The site on this phosphoglycolate phosphatase from Spirochaetota poses a mixed chemical problem. Its helices set glutamates beside an arginine, glutamines and greasy leucines, while an adjoining loop offers backbone groups and small hydroxyl side chains. The binder, a nanobody, has to meet charged, polar and nonpolar surface at once. Every structure and binding outcome here comes from prediction, with nothing measured in the lab.

Target sequence: MKITNWRYDVAMVVRRSIVVERIACQNVVLDLDGTLWDPMELSMEAWRQACLEHGVDPKLLVRERFARAFGHPASVVGEIVLPAVSKSLQTKVLDTANELEVQLIGTSLGVLFDGVKTTLEHLARSRRLFLCSNCQSGYIEAFLLTYGLEKMFVDSICSGDTSQGKGINLGMLIARNSIVDAVMVGDMHSDYDAARLNNLPFIYASYGFGDLREFDAKIDRIDGLLHVLA

Starting nanobody: QVQLQESGGGLVQAGGSLRLSCAASGSTGIIFLMGWYRQAPGKQRELVAHSYNNGGTRYADSVKGRFTISRDNAKNTVYLQMNSLKPEDTAVYYCNAREKTRSGTAEDYWGQGTQVTVSS

The predicted pose of the binder on its target:
């Protein structure tokens, strides 16, 4: 499908520094953590309680390590967050923390980014919306219920349900929904990698947790999607 | 500052019941968690139960099926119904609350404790 009804760029390049081509698509796939909401305080609280349950000193938890951990598969999160304890203990704490994260959704510890509900409502008028996340089972469902967003999304998929990585899950989501054209929106390198594996354009949510230099478009706020999509 | 006032402790025979309550006052934020911990002489303080402001609960394995936590959000009060009490439940029981402040950080508050003694 050919995008867009632009002004003439050759003449405009002389008068402007950069002209950005809009991305045409009827299907938008979004990551969750760092793209739609900030789960930092929720995740830190879940890990604090998990540490206490397993006799691990919660002072070992460092905020900067959590920022690096979001979007990573479960197999590496424990080592990022708790590098000073054994692999066995990392796994036990991680499993408990994953359960606790789902239990804490709806306690107001997580924060929707400004403009998420209104932007999703606008996009859904003419497009289909999907979620693709590396999170545990139950996490997406609890999030959608808490914020009243269940009807906004056609389908969702997560690593906890499939035991697969984001790239494979994105492919499964595409296939089972007969998606012909889509864009991936995310804040971490894993979102970029998933988009490339599936030959999708990637929109970088720079307000999240990642620091990326490779993208087809960049947004500094979620409502920037209204300007970069055709 | 959040202040916590416990009540309901005492002496009871094994197999008996007690009900603890804890009222919170002075909150300026959101108390997202209220719960109970206990500490027996010479032991570390340990979780008994949590009640989250979304209606969720969590229990220590040693008390599951015997203890029930409940919360009255309007009164900022948490209750612990303790049934089928055992001598090993003997401890000082501490009310705990965690508050998300206006700055977004979580703060921890503790009551002074109430003694529960279970005689055999």
């Amino acid at each position: 499908m050919k995008i867009t009804n632009w002004r003439y760029d050759v003449a405009m390049v002389v008068r402007r520094s950069i002209v950005v081509e809009r991305i045409a698509c009827q299907n938008v796939v979004l990551d969750l953590d760092g793209t739609l909401w900030d789960p930092m305080e929720l995740s830190m609280e879940a890990w604090r309680q998990a540490c206490l349950e397993h006799g691990v000193d919660p002072k070992l938890l460092v905020r900067e390590r959590f920022a690096r951990a979001f979007g990573h598969p479960a197999s590496v999160v424990g080592e990022i967050v708790l590098p000073a304890v054994s692999k066995s203990l990392q796994t036990k704490v991680l499993d408990t923390a994953n359960e606790l994260e789902v239990q804490l959704i709806g306690t107001s510890l997580g924060v929707l980014f400004d403009g998420v509900k209104t932007t999703l409502e606008h996009l859904a008028r003419s497009r289909r919306l999907f979620l693709c996340s590396n999170c545990q089972s139950g996490y997406i469902e609890a999030f959608l219920l808490t914020y009243g967003l269940e009807k906004m999304f056609v389908d969702s998929i997560c690593s906890g349900d499939t035991s697969q990585g984001k790239g494979i899950n994105l492919g499964m989501l595409i296939a089972r929904n007969s998606i012909v054209d889509a864009v991936m929106v995310g804040d971490m390198h894993s979102d970029y990698d998933a988009a490339r594996l599936n030959n999708l354009p990637f929109i970088y949510a720079s307000y999240g947790f990642g620091d990326l230099r490779e993208f087809d478009a960049k947004i500094d706020r979620i409502d920037g999607l209204l300007h970069v999509l055709a | 500052q959040v202040q916590l006032q416990e009540s309901g402790g005492g002496l009871v025979q094994a197999g008996g019941s007690l009900r603890l309550s804890c009222a919170a006052s002075g909150s300026t934020g959101i108390i997202f968690l209220m719960g109970w911990y206990r500490q027996a002489p010479g032991k570390q303080r340990e979780l008994v139960a949590h009640s989250y402001n979304n209606g969720g609960t969590r229990y220590a394995d040693s008390v599951k099926g015997r203890f029930t936590i409940s919360r009255d959000n309007a009164k900022n009060t948490v209750y612990l119904q303790m049934n089928s009490l055992k001598p090993e439940d003997t401890a000082v029981y501490y009310c705990n609350a965690r508050e998300k402040t206006r700055s977004g950080t979580a703060e921890d508050y503790w009551g002074q404790g109430t003694q529960v003694t279970v005689s055999s």

Residues are numbered sequentially along each chain, not by an antibody scheme. Mutations are always in the nanobody, and each is made on and compared with the current lead, the best design up to that point.

## Step 1: Lys100Asn

Lys100 in CDR3 hydrogen-bonds to the backbone of target Ser108 and lies against Leu109. With asparagine in its place, predicted binding is improved, and the variant becomes the current lead.

Asn100 keeps both interactions and adds a hydrogen bond to the Ser108 side chain. Nanobody Ile30 and Phe32 also settle against the target loop, though Arg58 loses some packing on target Glu53. A short amide probably matches this uncharged loop better than a long cation does.

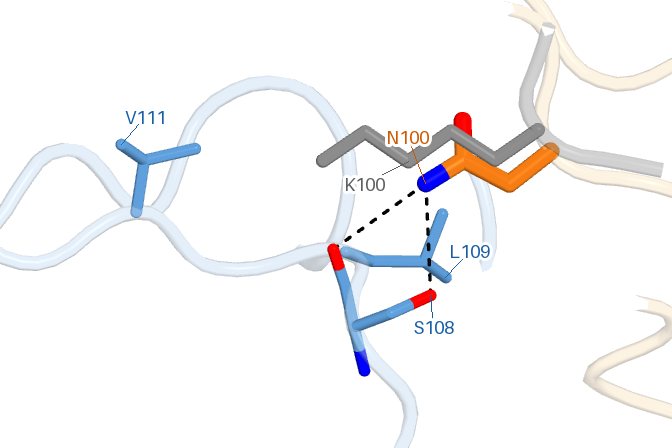
Lys100Asn beside target Ser108, Leu109 and Val111, with the old side chain in gray, the new one in orange and target residues in blue. Throughout, dashed lines are the polar contacts of just the one model drawn; the text follows the consensus of the predictions, so the two can differ.

## Step 2: Arg58Asn

Arg58 in CDR2 forms salt bridges with target Glu53 and Glu99, hydrogen-bonds to Gln103 and rests on Leu100. Changing it to asparagine greatly reduces predicted binding.

The model cannot place this variant with confidence. Asparagine presumably lacks the charge and reach to link the glutamates, so Arg58 stays.

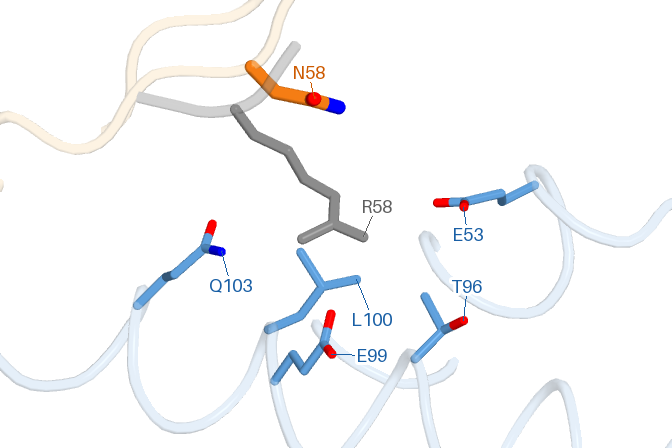
Arg58Asn with target Glu53, Thr96, Glu99, Leu100 and Gln103.

## Step 3: Asn54Tyr

Asn54 in CDR2 hydrogen-bonds to the backbone of target Gln103 and Ile105, where the helix gives way to the loop, and touches Thr107. Predicted binding is sharply reduced by tyrosine here, and the mutation is dropped.

Tyr54 lies against Gln103, Gly106 and Thr107 and keeps the Gln103 backbone bond, but the bond to Ile105 is gone. Nanobody Ile30 and Asn100 also give up contacts with target Ser108. The ring may be too bulky for a turn that a small amide fits closely.

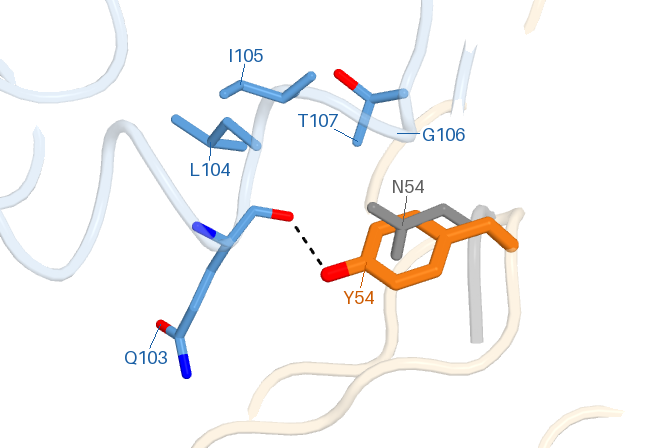
Asn54Tyr with the target stretch from Gln103 to Thr107.

## Step 4: Arg98Tyr

Arg98 in CDR3 makes a salt bridge with target Glu45 and packs against both it and Arg48, despite sharing the latter's charge. The tyrosine variant shows a large reduction in predicted binding and is set aside.

No reliable pose emerges. Losing the salt bridge likely costs more than is gained by removing the repulsion.

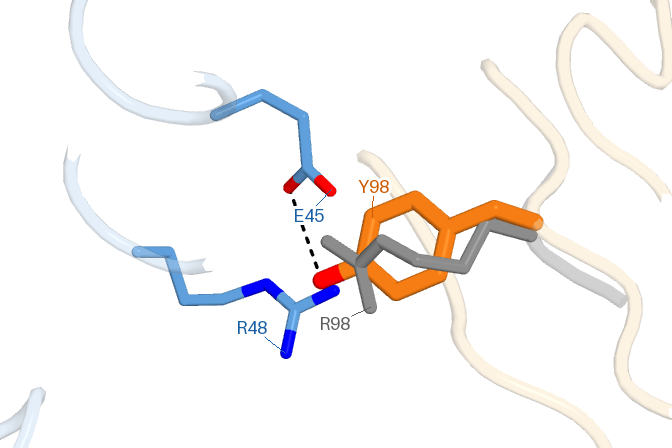
Arg98Tyr with target Glu45 and Arg48.

## Step 5: Asn53Asp

Asn53 in CDR2 rests on target Thr107. Aspartate, similar in shape but negatively charged, improves predicted binding and joins Asn100 in the current lead.

Asp53 stays on Thr107 and adds hydrogen bonds to the backbone and side chain of Ser108. A carboxylate is a strong acceptor for backbone NH and hydroxyl groups, which plausibly explains the gain. In exchange, nanobody Asn100 loses its bond to that backbone, and Phe32 leaves Thr107.

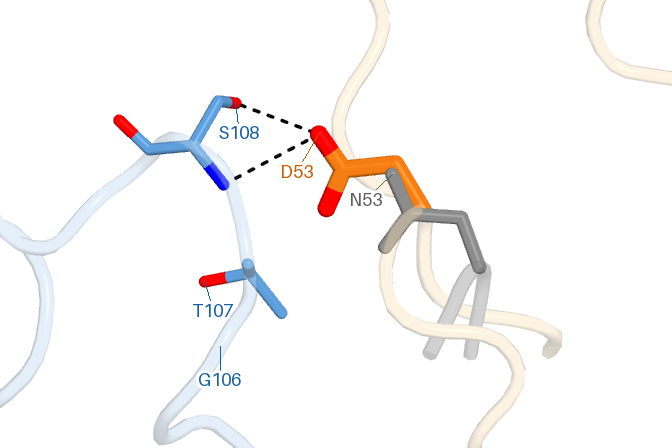
Asn53Asp with target Gly106, Thr107 and Ser108.

## Step 6: Leu33Ser

Leu33 in CDR1 only grazes target Glu45, Arg48 and Gln49. When it becomes serine, predicted binding is reduced, so leucine is kept.

Ser33 has no consistent contact with the target, and nanobody Arg98 loses its packing on Glu45. Leucine may matter mainly by holding neighbouring side chains in place.

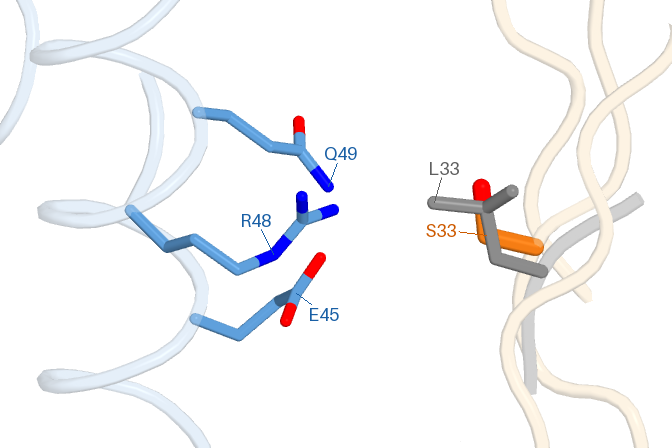
Leu33Ser with target Glu45, Arg48 and Gln49.

## Step 7: Arg58Gln

Glutamine now replaces the CDR2 arginine that links target Glu53 and Glu99 and contacts Leu100 and Gln103. Predicted binding is heavily reduced, and the current lead stands.

Gln58 makes only glancing contact with Gln49 and Leu100, and the salt bridges are gone. A longer amide does not rescue the position, which suggests a need for arginine's charge, its reach or both.

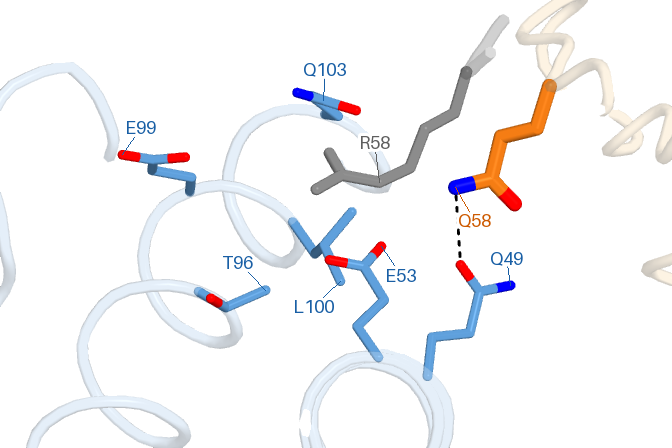
Arg58Gln with target Gln49, Glu53, Thr96, Glu99, Leu100 and Gln103.

## Step 8: Leu33Lys

Leu33, at the fringe of target Glu45, Arg48 and Gln49, is changed to lysine. The result is reduced predicted binding, and the mutation is not kept.

Lys33 forms a salt bridge with Glu45 but sits near the positive Arg48. Nanobody His50 and Tyr52 lose interactions with target Gln49, and Arg58 loses its bridge to Glu99. As with serine, removing leucine seems to unsettle other contacts, and the new ion pair does not make up for them.

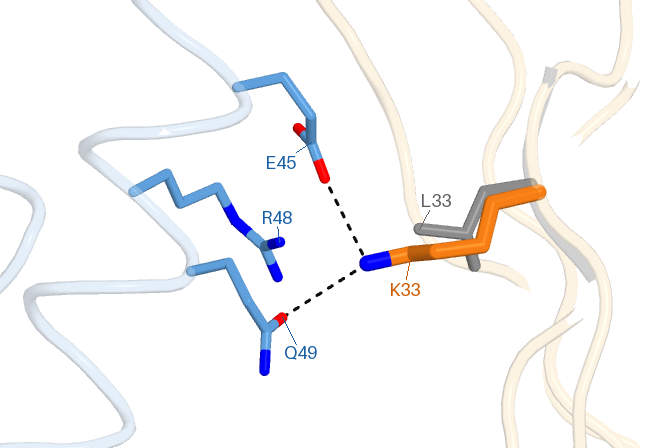
Leu33Lys with target Glu45, Arg48 and Gln49.

## Step 9: Arg98Asn

Asparagine takes the place of Arg98, the CDR3 residue paired with target Glu45 and lying against Arg48. This reduces predicted binding by a wide margin, so arginine remains.

Asn98 hydrogen-bonds to Glu45, and nanobody Asn100 regains the backbone of target Ser108. These neutral bonds appear to be a poor trade for the salt bridge and the packing of a long side chain.

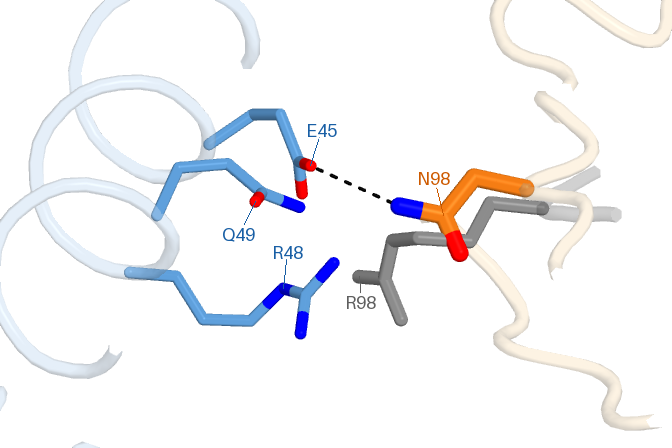
Arg98Asn with target Glu45, Arg48 and Gln49.

## Step 10: Gly104His

Gly104 in the nanobody's CDR3 just brushes target Glu41. With histidine, predicted binding is essentially unchanged, and the current lead keeps glycine.

His104 does lie against Glu41, but a contact at the rim of the site seems to add little.

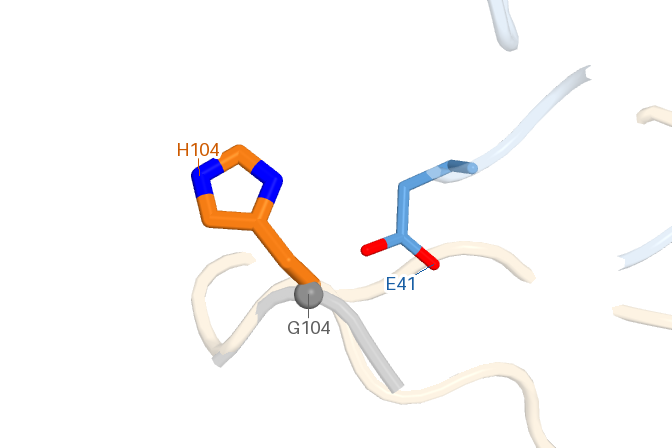
Gly104His with target Glu41.

## Step 11: Arg98Gln

Arg98, with its salt bridge to target Glu45 and packing on Arg48, is exchanged for glutamine. Predicted binding is greatly reduced, and the variant is discarded.

Its position on the target is uncertain. Like tyrosine and asparagine, glutamine is neutral, which points to the charge pairing with Glu45 as the missing piece.

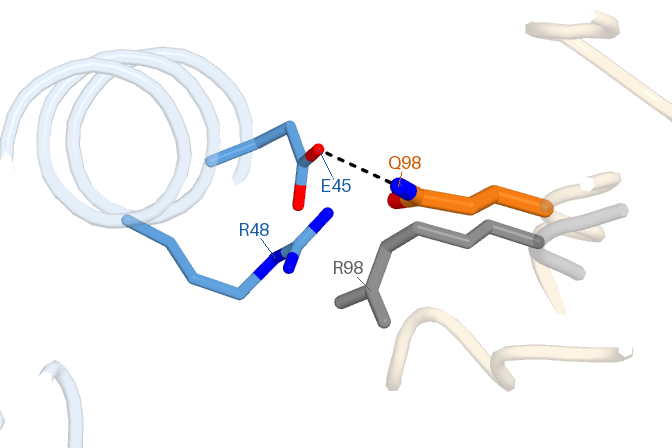
Arg98Gln with target Glu45 and Arg48.

## Step 12: Asp108Ile

Nanobody Asp108 in CDR3 makes only marginal contact with target Arg48. Isoleucine here brings a steep reduction in predicted binding, so aspartate stays.

The variant has no dependable pose, and the slight original contact does not explain so large a loss. Aspartate might support the shape of CDR3 or offset the nearby positive charges.

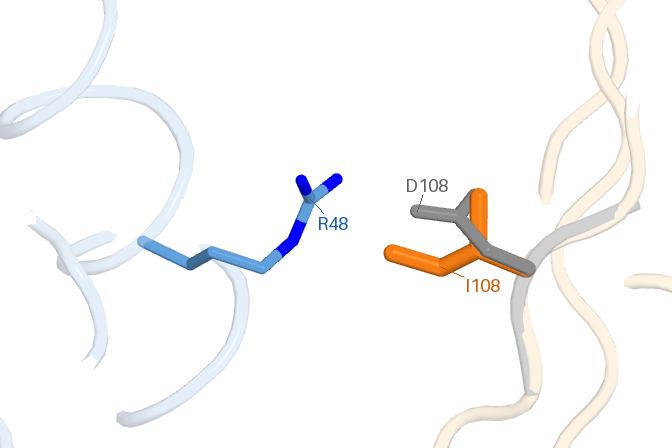
Asp108Ile with target Arg48, the variant laid onto the earlier design's pose.

## Step 13: Tyr52Trp

Tyr52 in CDR2 hydrogen-bonds to target Gln49 and packs against Gln49 and Leu104. Predicted binding is improved with tryptophan, which enters the current lead alongside Asp53 and Asn100.

Trp52 keeps that packing and extends it to Glu45, which also becomes its hydrogen-bond partner in place of Gln49. The larger indole probably spans the helices better while offering its NH to a carboxylate. This appears to outweigh the packing lost by nanobody His50, Arg98 and Asn100.

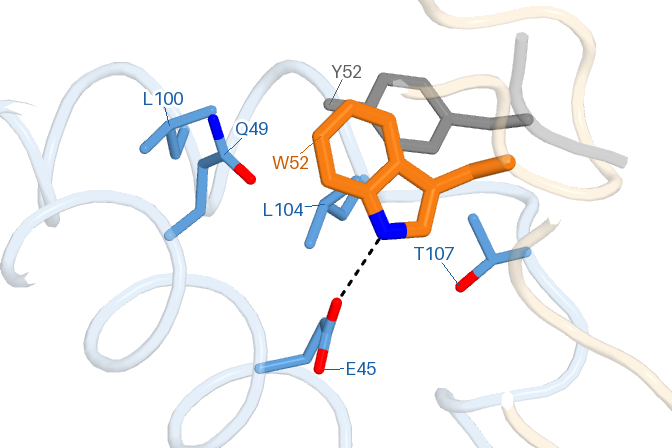
Tyr52Trp with target Glu45, Gln49, Leu100, Leu104 and Thr107.

## Step 14: Arg98Gln with Trp52

Glutamine is tried at position 98 in the new background, where Arg98 still pairs with target Glu45 and rests on Arg48. Once more, predicted binding is strongly reduced, and arginine is retained.

Gln98 scarcely reaches either residue, and nanobody Trp52 loses its packing on Glu45. Tryptophan's bond to that glutamate evidently cannot stand in for the salt bridge.

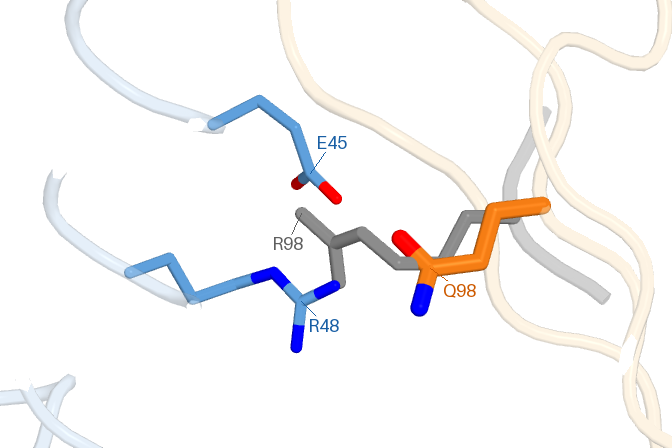
Arg98Gln in the Trp52 background, with target Glu45 and Arg48.

## Step 15: Trp52Phe

Trp52 hydrogen-bonds to target Glu45 and covers Glu45, Gln49 and Leu104. Phenylalanine reduces predicted binding, leaving the current lead as it is.

Phe52 holds on to Leu104 alone, although nanobody His50 and Arg98 recover some packing. An aromatic ring is apparently not enough: tryptophan's size and its hydrogen-bond donor may both count.

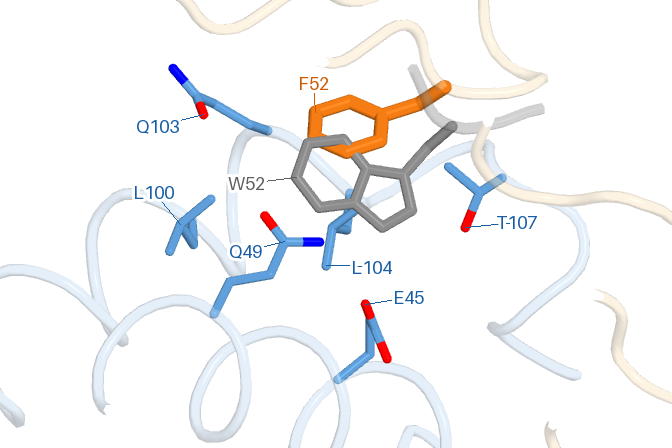
Trp52Phe with target Glu45, Gln49, Leu100, Gln103, Leu104 and Thr107.

## Step 16: Phe32Leu

Phe32 in CDR1 sits against target Glu45 and Leu109. With leucine, predicted binding is reduced substantially, and phenylalanine is kept.

Leu32 retains these contacts and adds Thr107. However, nanobody Trp52 trades Glu45 and Gln49 for Leu100 and Thr107, losing its hydrogen bond. The Phe32 ring may be what holds the indole in position.

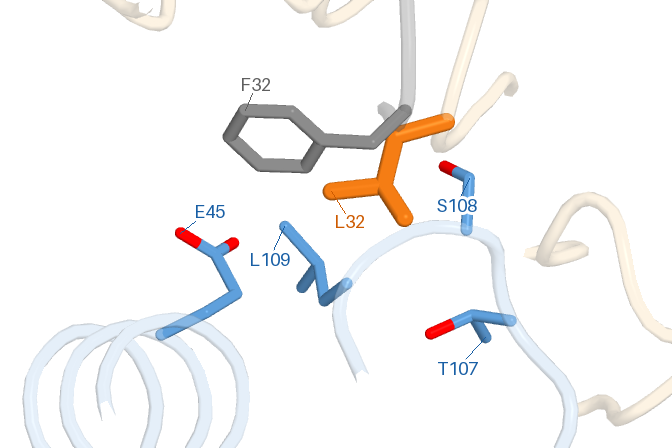
Phe32Leu with target Glu45, Thr107, Ser108 and Leu109.

## The resulting design

The best design is the lead from step 13, carrying Tyr52Trp, Asn53Asp and Lys100Asn. Its predicted binding is greatly improved over the start, and its interface is modelled with confidence.

Final nanobody: QVQLQESGGGLVQAGGSLRLSCAASGSTGIIFLMGWYRQAPGKQRELVAHSWDNGGTRYADSVKGRFTISRDNAKNTVYLQMNSLKPEDTAVYYCNARENTRSGTAEDYWGQGTQVTVSS

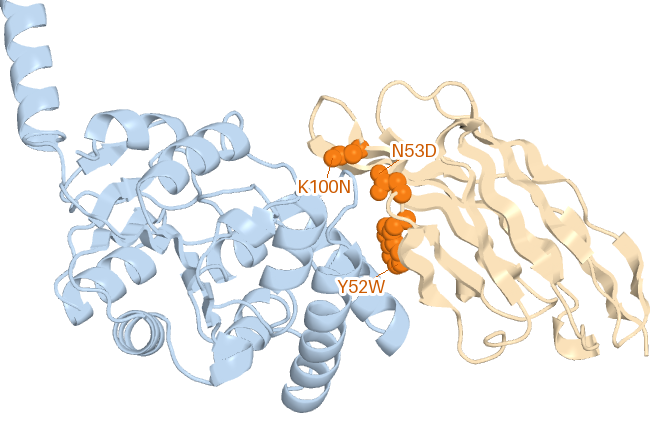
The whole final complex, with the target in pale blue, the nanobody in pale orange and the side chains that differ from the start as orange spheres.

## What this target wants

The predictions favor nanobody arginines facing the acidic helices: Arg58 for target Glu53 and Glu99, and Arg98 for Glu45, even with Arg48 close by. In the middle of the site they favor a large aromatic hydrogen-bond donor, Trp52, over target Glu45, Gln49 and Leu104. Nanobody Phe32 packs against Glu45 and Leu109, and His50 hydrogen-bonds to Gln49.

Along the target loop, short polar side chains do best: Asn54 for the backbone of Gln103 and Ile105, and Asp53 for Ser108. Asparagine is preferred to lysine at nanobody position 100, although it is no longer a main contact in the final model.

The predictions disfavor neutral replacements for either arginine, a bulky ring at 54, and smaller side chains at 32 or 52. They also argue for keeping nanobody Leu33 and Asp108, which hardly contact the target yet were costly to replace.